# Minibinder interface review: a phage integrase SAM-like domain

The target is a phage integrase SAM-like domain-containing protein from Xenorhabdus.

Target sequence: MLRRAEKISWDELLEEYFRSHMLRPTTKRSYDEVKRGFVNFMGETMLPEEVTHRDVLRWRCYLLGQKKQSVHSWNNKVVHLWAIFNFGIEKRLLPNSQNPFNGVTGKK

Starting binder: MSFTERLFILIDYQDELKERYDRIRRRRGSSRRRRRILREIADEFDEAYDVMFRIMDRLSEGDGSDPRAAIEEELDELIRILRRIERKLRRL

Predicted starting complex, target first:
Amino acid sequence: MLRRAEKISWDELLEEYFRSHMLRPTTKRSYDEVKRGFVNFMGETMLPEEVTHRDVLRWRCYLLGQKKQSVHSWNNKVVHLWAIFNFGIEKRLLPNSQNPFNGVTGKK
Amino acid sequence: MSFTERLFILIDYQDELKERYDRIRRRRGSSRRRRRILREIADEFDEAYDVMFRIMDRLSEGDGSDPRAAIEEELDELIRILRRIERKLRRL
């Protein structure tokens, strides 16, 4: 199976984001924790570019419905992942035309 | 600096404030004044999230018939909220 050299991994995407911004250690930890939670849900082999809006909605349903996480906890995850994907799309590190985390926040 | 980059800076600032808030919250022994200020800060974090989401929604829509002024206004509001949170944290 050929792996395309142009496809960015989660760790590479985060490192590019961290390299481009002067982030505090607490913020880097927040991004890392949120990313790990999503990757654990989606599977270790999924690349960032493969994430769909439907995948994000499935994760929301799991976290709010099954894990009983609060809307505040969910919205915090959305903020961080939205930022990563927006960065990746804007820098053309991701081929996506739209951010899969658009419009997925929950009501308080 | 782009609106997106300004938002990233404010996410960073908010995460730092949240960690300081969580550390202070976990300390034992709390006065009525301290508990009141902590509740005020929690409410202000909720306001900040609401503003962030409005900014994200505006940045995500491609149709803005004058979106720059609205985004600028929301970024200014977010800055004001976060600065208020920090001032209250310094008093604790």
């Amino acid at each position: 199976m050929l792996r395309r050299a142009e496809k960015i991994s989660w760790d590479e995407l985060l490192e590019e984001y961290f390299r481009s911004h002067m982030l505090r250690p607490t913020t880097k930890r927040s991004y890392d924790e949120v990313k790990r939670g999503f990757v654990n849900f989606m599977g270790e082999t999924m690349l960032p570019e493969e994430v769909t809006h439907r995948d994000v909605l499935r994760w929301r349903c799991y976290l709010l419905g099954q894990k009983k996480q609060s809307v505040h906890s969910w919205n915090n995850k959305v903020v961080h992942l939205w930022a990563i994907f927006n960065f990746g799309i804007e820098k053309r590190l991701l081929p996506n035309s739209q951010n899969p985390f658009n419009g997925v926040t929950g009501k308080k | 600096m782009s609106f997106t980059e300004r938002l990233f800076i404010l996410i960073d600032y908010q995460d730092e404030l949240k960690e300081r808030y969580d550390r202070i919250r976990r300390r034992r022994g709390s006065s009525r004044r301290r508990r009141r200020i902590l509740r005020e800060i929690a409410d202000e974090f909720d306001e900040a999230y609401d503003v962030m989401f409005r900014i994200m929604d505006r940045l995500s829509e491609g149709d803005g018939s004058d979106p720059r002024a609205a985004i600028e206004e929301e970024l200014d509001e977010l800055i004001r909220i976060l600065r208020r949170i920090e001032r209250k944290l310094r008093r604790l």

All structures and binding effects described here are predicted by computation, not measured in a laboratory.

## The target's Arg24 loop and Val79–Trp82 surface

With Asp12Trp, Asp46Asn and Tyr49Leu, the binder is predicted to hold the target more loosely than the template (the best design so far, here the starting one). Asp12, on binder helix 1, forms a salt bridge with target Arg24 and hydrogen bonds to Thr27; tryptophan gives these up to lie against target Tyr17, Phe18 and Tyr31. On helix 2, Asn46 loses the hydrogen bond to target His72, and Leu49 the one to Asn76. The lost polar pairings may outweigh the new packing.

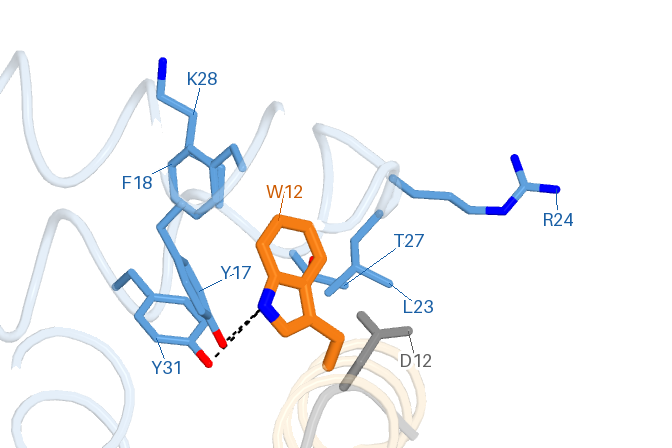
Asp12Trp near target Tyr17, Arg24 and Thr27, with the old side chain gray, the new one orange and target residues blue. Each close-up shows one of several predicted models, with close polar atoms joined by dashes; a bond that most other predictions lack is treated as absent in the text.

With Glu19Asp, Phe53Leu, Met56Ala and Asp57Glu in place, the target is engaged about as well as by the template in the prediction. The shorter Asp19 loses a salt bridge to target Arg29, and Ala56 keeps target Trp82 but not Val79. Leu53 retains the phenylalanine's partners and adds target Val78, which may compensate. Glu57 makes no lasting contact. None is adopted.

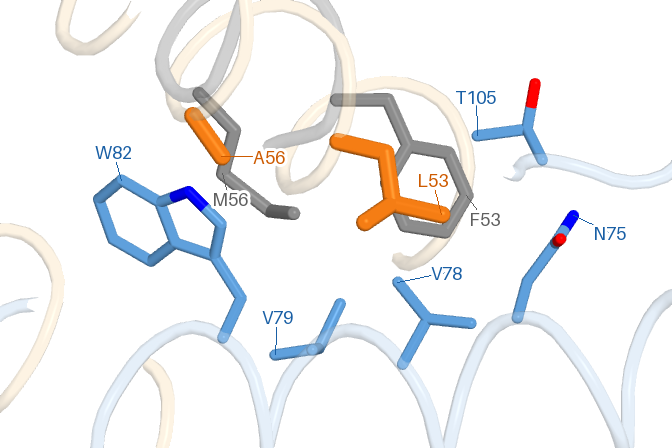
Phe53Leu and Met56Ala beside target Val78, Val79 and Trp82.

The Phe8Leu variant and the template are expected to bind about equally. Leucine on helix 1 still meets target Tyr17, His21 and Ala83, though it falls short of Phe87. A smaller hydrophobic side chain seems adequate in this setting, but the template keeps Phe8.

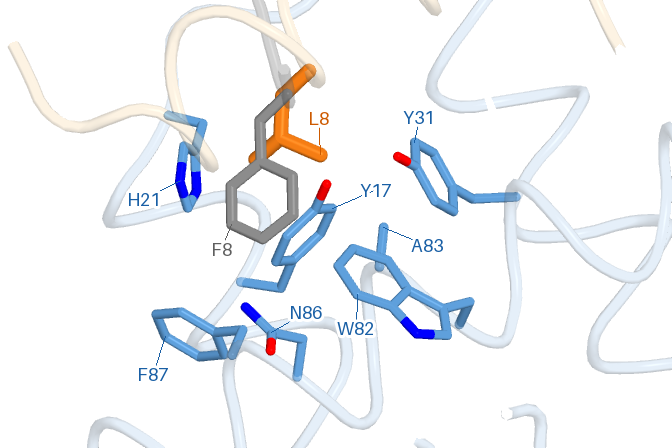
Phe8Leu among target Tyr17, His21, Ala83 and Phe87.

Against the target, Tyr49Arg with Met56Lys makes for a much worse predicted binder, with no reliable bound arrangement. In the template, both helix 2 residues cover target Val79, and Met56 also rests on Trp82. Positive charges are probably costly to bury on such a nonpolar surface.

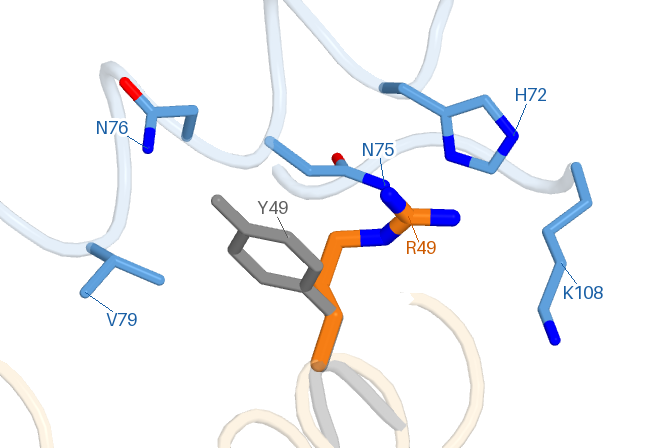
Tyr49Arg near target Asn76 and Val79, with the variant laid onto the template's pose.

For Leu59Glu, the predicted call is worse. The helix 2 side chain lies against target Trp82 both before and after, so the likely cause is its chemistry: a carboxylate sheds water poorly and is a weak substitute for leucine against an indole ring.

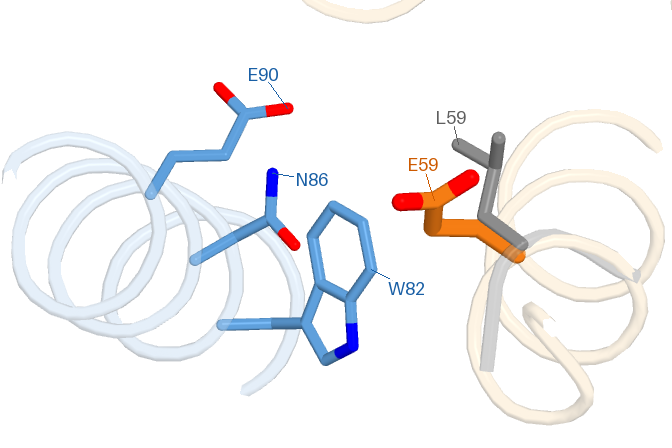
Leu59Glu beside target Trp82.

## The polar contacts along binder helix 1

Thr4Asn, Tyr13Gln and Asp46Glu together leave the modelled grip about as tight as the template's. Asn4 hydrogen bonds to target Asn86 and Glu90, which threonine only grazes. Glu46 keeps the bond to target His72 and adds a salt bridge to Lys108, while position 13 stays marginal. The new contacts bring no evident gain, perhaps because water competes for them, and the template stands.

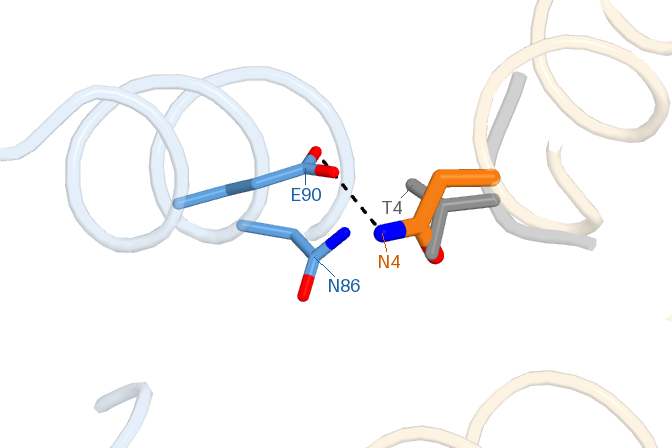
Thr4Asn facing target Asn86 and Glu90.

With Thr4His, Asp12Gln and Glu16His in place, the target is predicted to be engaged far worse, and no dependable complex emerges. Gln12 removes the charge that pairs with target Arg24, and His16 removes a neighbouring acid that bonds to Thr26. Position 4 has little contact to lose. This variant cannot single out a cause.

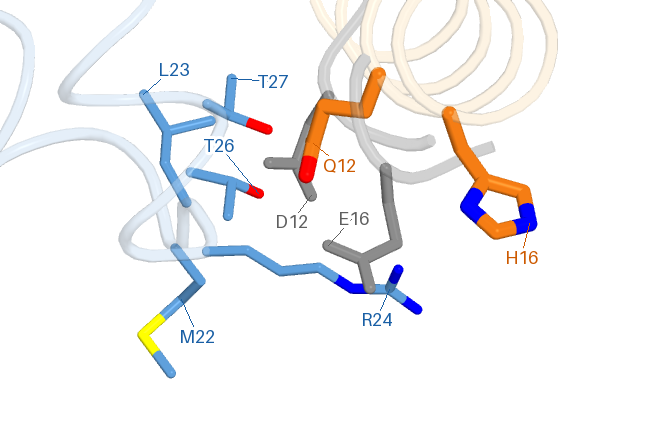
Asp12Gln and Glu16His near target Arg24, Thr26 and Thr27.

Set against the template, the variant with Glu5Arg, Asp15Glu, Met52Tyr and Ser60Leu is expected to bind far more weakly, and its placement is uncertain. In the template, Glu5 hydrogen bonds to target His21, Asp15 to His80, and Ser60 to Trp82 and Asn102, while Met52 touches Val79. Every replacement is larger, so crowding is plausible, and leucine cannot supply serine's hydrogen bonds.

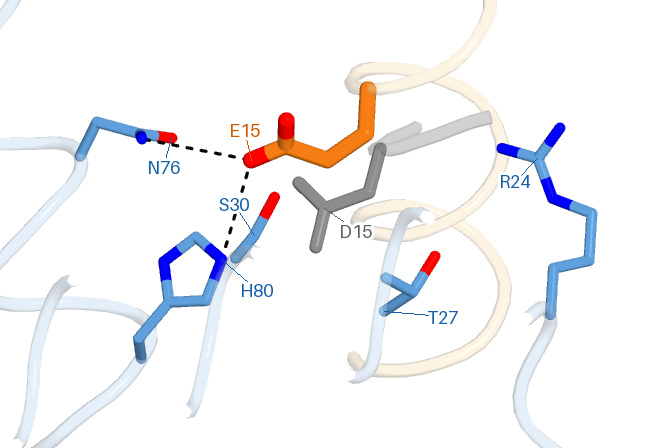
Asp15Glu near target Thr27 and His80.

Glu16His alone makes for a better predicted binder and enters the template. Histidine stays against target Arg24 and gives up the hydrogen bond to Thr26. An imidazole can stack on arginine's flat guanidinium group, though the contacts themselves do not explain the gain. The earlier setback with His16 therefore probably arose from its companions or their combination.

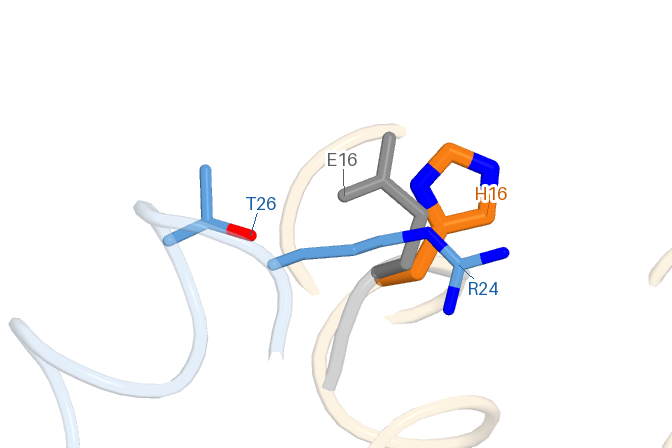
Glu16His beside target Arg24 and Thr26.

For Phe8Leu on this His16 template, the computed call is worse. Leucine again misses target Phe87, and this time binder Leu7 also loses target Trp82 and binder Thr4 loses a hydrogen bond to Glu90, although binder Asp12 gains contacts. The effect of this replacement seems to depend on how the rest of the helix settles.

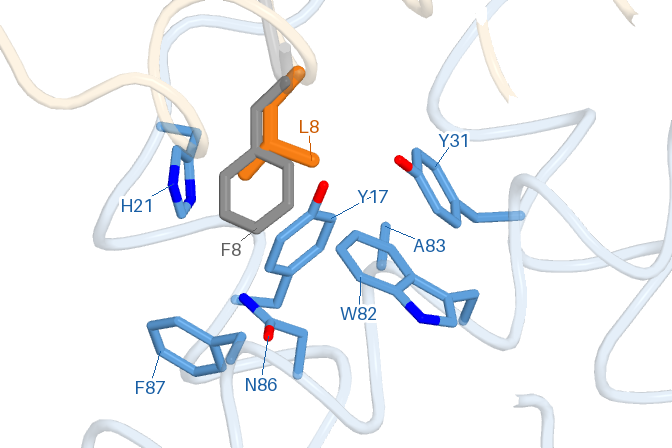
Phe8Leu on the His16 template, near target Tyr17, His21, Trp82 and Phe87.

With Thr4Asn and Asp15Gln, the binder is predicted to hold the target far more loosely. Position 4 switches its hydrogen bond from target Glu90 to Asn86, and Gln15 bonds to target Asn76 instead of His80. Binder Glu5 also loses its bond to target His21. Since Asn4 appeared earlier in a neutral variant, the lost His80 bond is the stronger suspect.

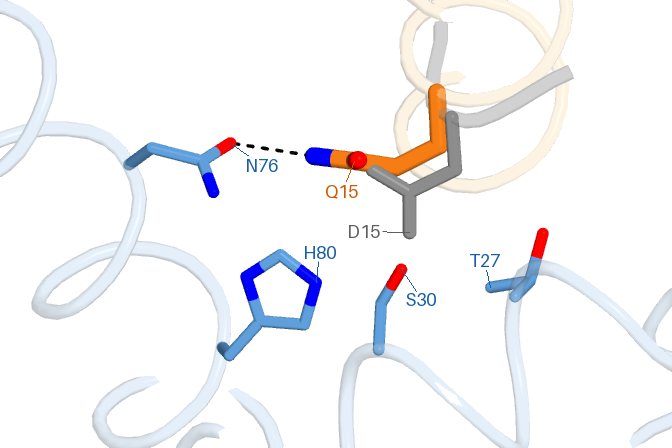
Asp15Gln among target Thr27, Asn76 and His80.

With Asp12Glu, Asp15Glu, Tyr49Trp and Ser60Ala in place, predicted engagement is far worse, with no trustworthy pose. The acids keep their charge but lengthen, which could misalign their bonds to target Arg24, Thr27 and His80. Trp49 adds bulk at target Asn76, and Ala60 lacks the hydroxyl that bonds to Asn102. Conserving charge does not by itself protect this interface.

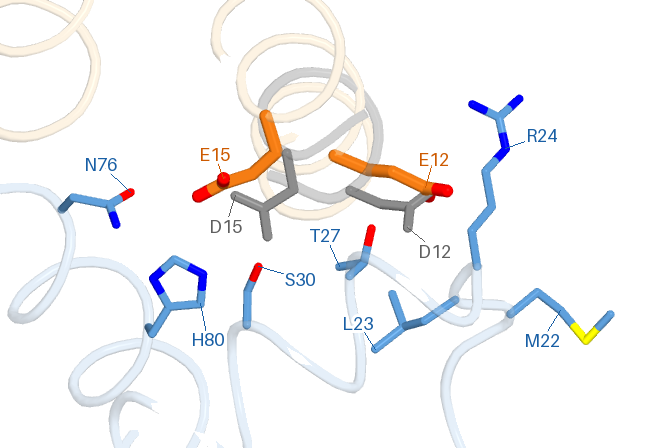
Asp12Glu and Asp15Glu near target Arg24, Thr27 and His80.

## The target helix from His72 to His80

The variant with Phe8Val and Tyr49Phe is expected to bind far more tightly, and becomes the template. Val8 keeps only target Tyr17 and His21. Phe49 gives up the hydrogen bond to target Asn76 but spreads across His72, Asn75, Asn76 and Val79, suggesting that the ring seats better without its hydroxyl. Phe49 is the more intuitive source of the gain, but neither replacement is tested alone.

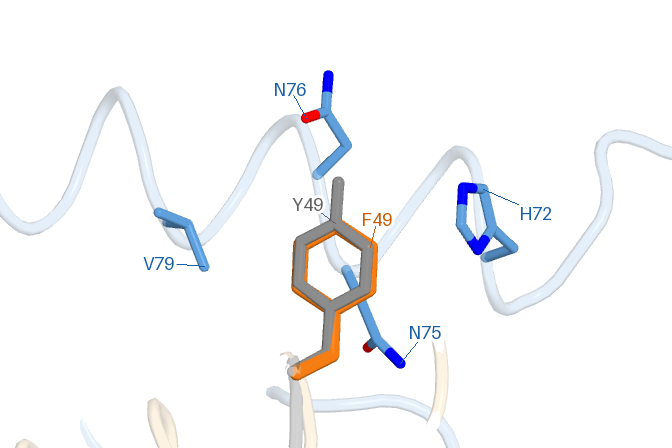
Tyr49Phe against target His72, Asn75, Asn76 and Val79.

Glu19Asp leaves the predicted binder essentially unchanged and is not adopted. Either acid rests on target Thr26, and Glu19 in this template already lacks the salt bridge to Arg29, so shortening it appears to cost little.

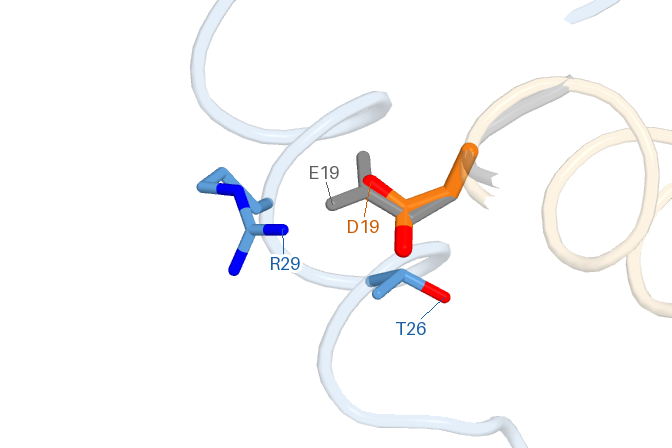
Glu19Asp near target Thr26 and Arg29.

For Asp12Phe, Phe53Met, Leu59Met and Ser60Gln, the predicted call is far worse, and the binder finds no convincing position. Phe12 cannot reproduce aspartate's polar bonds with target Arg24 and Thr27. The other replacements put flexible side chains where the template meets target Val78, Val79, Trp82 and Asn102. Every variant that replaces Asp12 has lost ground, though always with other changes present.

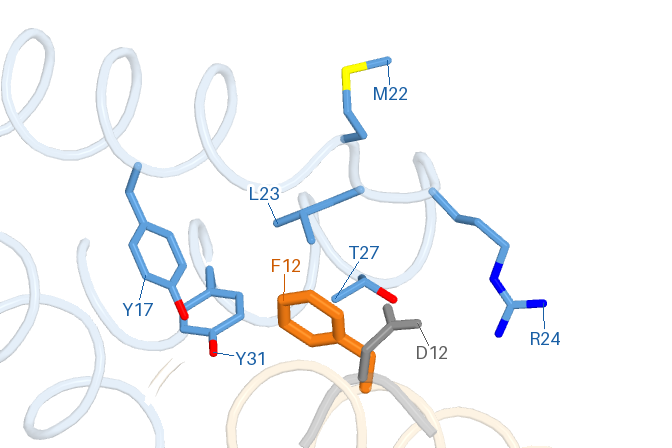
Asp12Phe near target Leu23, Arg24 and Thr27.

Phe45Arg is modelled as binding about as tightly as the template, which keeps Phe45. The phenylalanine on helix 2 only brushes target His72, whereas arginine lies against it and forms a hydrogen bond. The cost of ordering a long side chain may cancel that benefit.

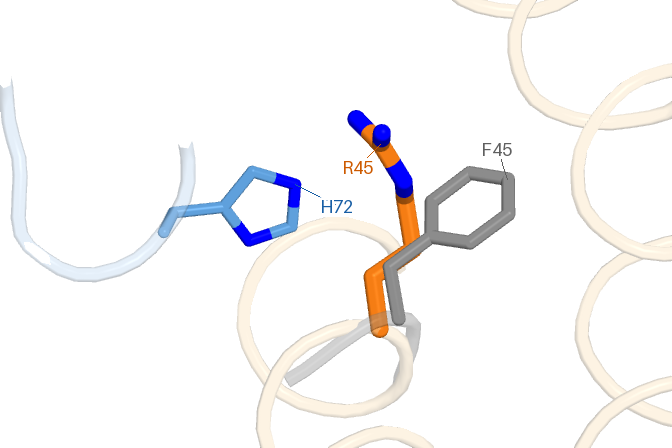
Phe45Arg beside target His72.

With Glu5Lys, Ile11Val, Leu59Phe and Ser60Gln in place, the target is engaged far worse in the prediction. Val11 still meets target Val79 and His80, Phe59 still meets Trp82, and Gln60 keeps the bond to Asn102. Lys5 even adds a bond to the backbone of target Ser20. Binder Phe53 loses target Val78 while binder Asp46 gains Lys108, but these shifts hardly explain so large a drop.

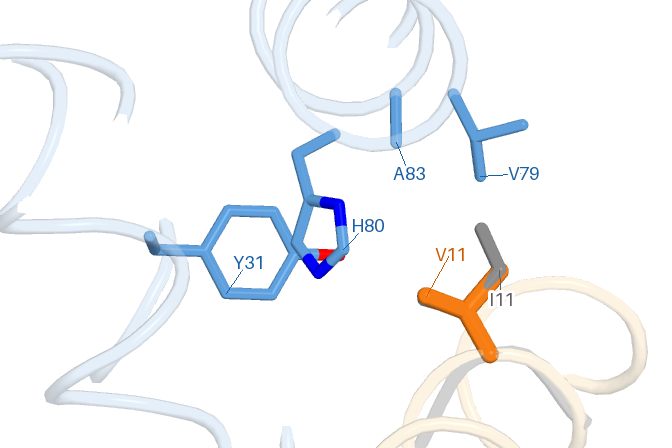
Ile11Val among target Val79, His80 and Ala83.

## The regions around target His72 and Glu90

Compared with the template, the variant with Thr4Ser, Lys18Asp and Tyr21Trp is expected to bind more tightly, and all three are carried forward. Ser4 hydrogen bonds to target Asn86 as well as Glu90. Farther along helix 1, two previously almost idle positions engage target His72: Asp18 accepts a hydrogen bond as binder Asp46 relinquishes its own, and Trp21 lies against the histidine. An acid and a broad ring both suit imidazole, though their separate contributions are unknown.

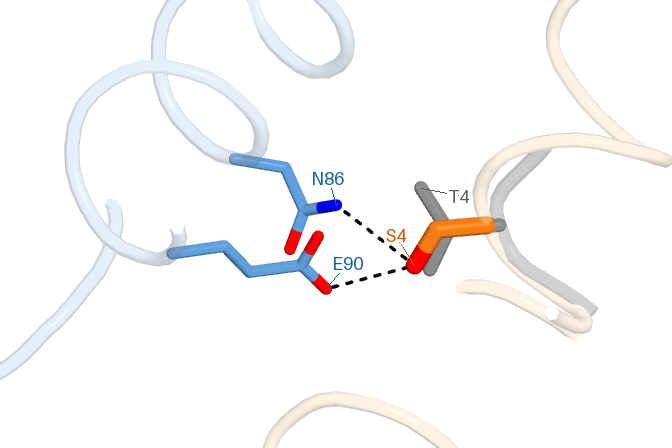
Thr4Ser facing target Asn86 and Glu90.

Val8Arg, Leu10Phe, Asp15Ser and Pro67Ile together make for a better predicted binder and join the template. Arg8 reaches target Ala83 and Phe87, as phenylalanine once did, while adding hydrogen bonds to His21 and Asn86 and a salt bridge to Glu90. Its nonpolar stem and charged tip seem well matched to this mixed site. Ser15 preserves the bond to target His80. Phe10 and Ile67, the latter on helix 3, make no steady target contact, so any effect is probably indirect. Binder Leu7 and Ile11 gain target Trp82, while binder Asp12 leaves target Arg24 and bonds to Tyr17, His21 and Tyr31. No single replacement can take the credit.

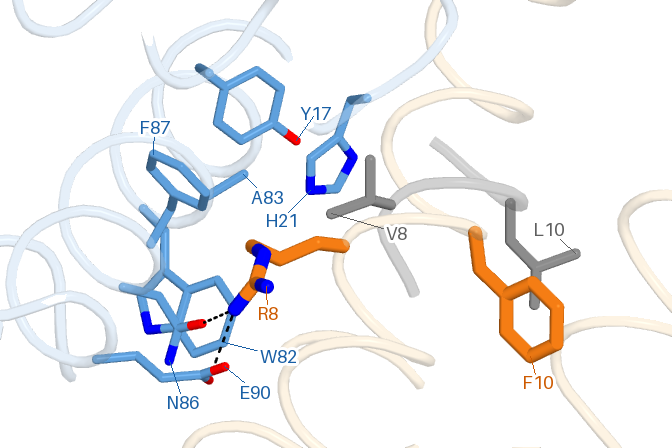
Val8Arg and Leu10Phe near target His21, Asn86, Phe87 and Glu90.

## What the target asks of a binder

The best design overall is this last template, predicted to bind far better than the start and with a confidently modelled interface. It carries Thr4Ser, Phe8Arg, Leu10Phe, Asp15Ser, Glu16His, Lys18Asp, Tyr21Trp, Tyr49Phe and Pro67Ile.

Final binder: MSFSERLRIFIDYQSHLDERWDRIRRRRGSSRRRRRILREIADEFDEAFDVMFRIMDRLSEGDGSDIRAAIEEELDELIRILRRIERKLRRL

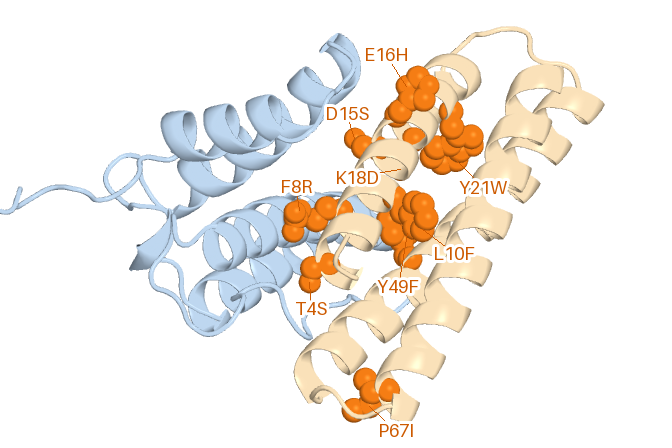
The whole final complex, with the target pale blue, the binder pale orange and side chains that differ from the start as orange spheres.

The predictions favor a hydrophobic cover over the target surface around Val79 and Trp82, supplied by binder Leu7, Ile11, Phe49, Met52, Phe53, Met56 and Leu59. Phenylalanine is the preferred occupant of position 49, while smaller nonpolar residues are tolerated together at 53 and 56. Charge is best kept off this surface: Glu59 weakens predicted binding alone, and Arg49 with Lys56 does so severely.

Along binder helix 1, they favor short polar side chains at 12 and 15. Asp12 is worth keeping even though its partners shift, and position 15 does well with aspartate or serine bonded to target His80. Histidine suits position 16, against target Arg24. Position 8 depends on context, with the best design using arginine to span from target His21 to Glu90 and Ser4 bonding to Asn86 nearby. Binder Asp18 and Trp21 provide an acid and an aromatic partner for target His72.

Longer side chains at binder positions 12 and 15, and replacements of Ser60, appear only in variants predicted to be worse, always alongside other changes, so they call for caution. Extra polar contacts at positions 45 and 46 bring no clear predicted gain.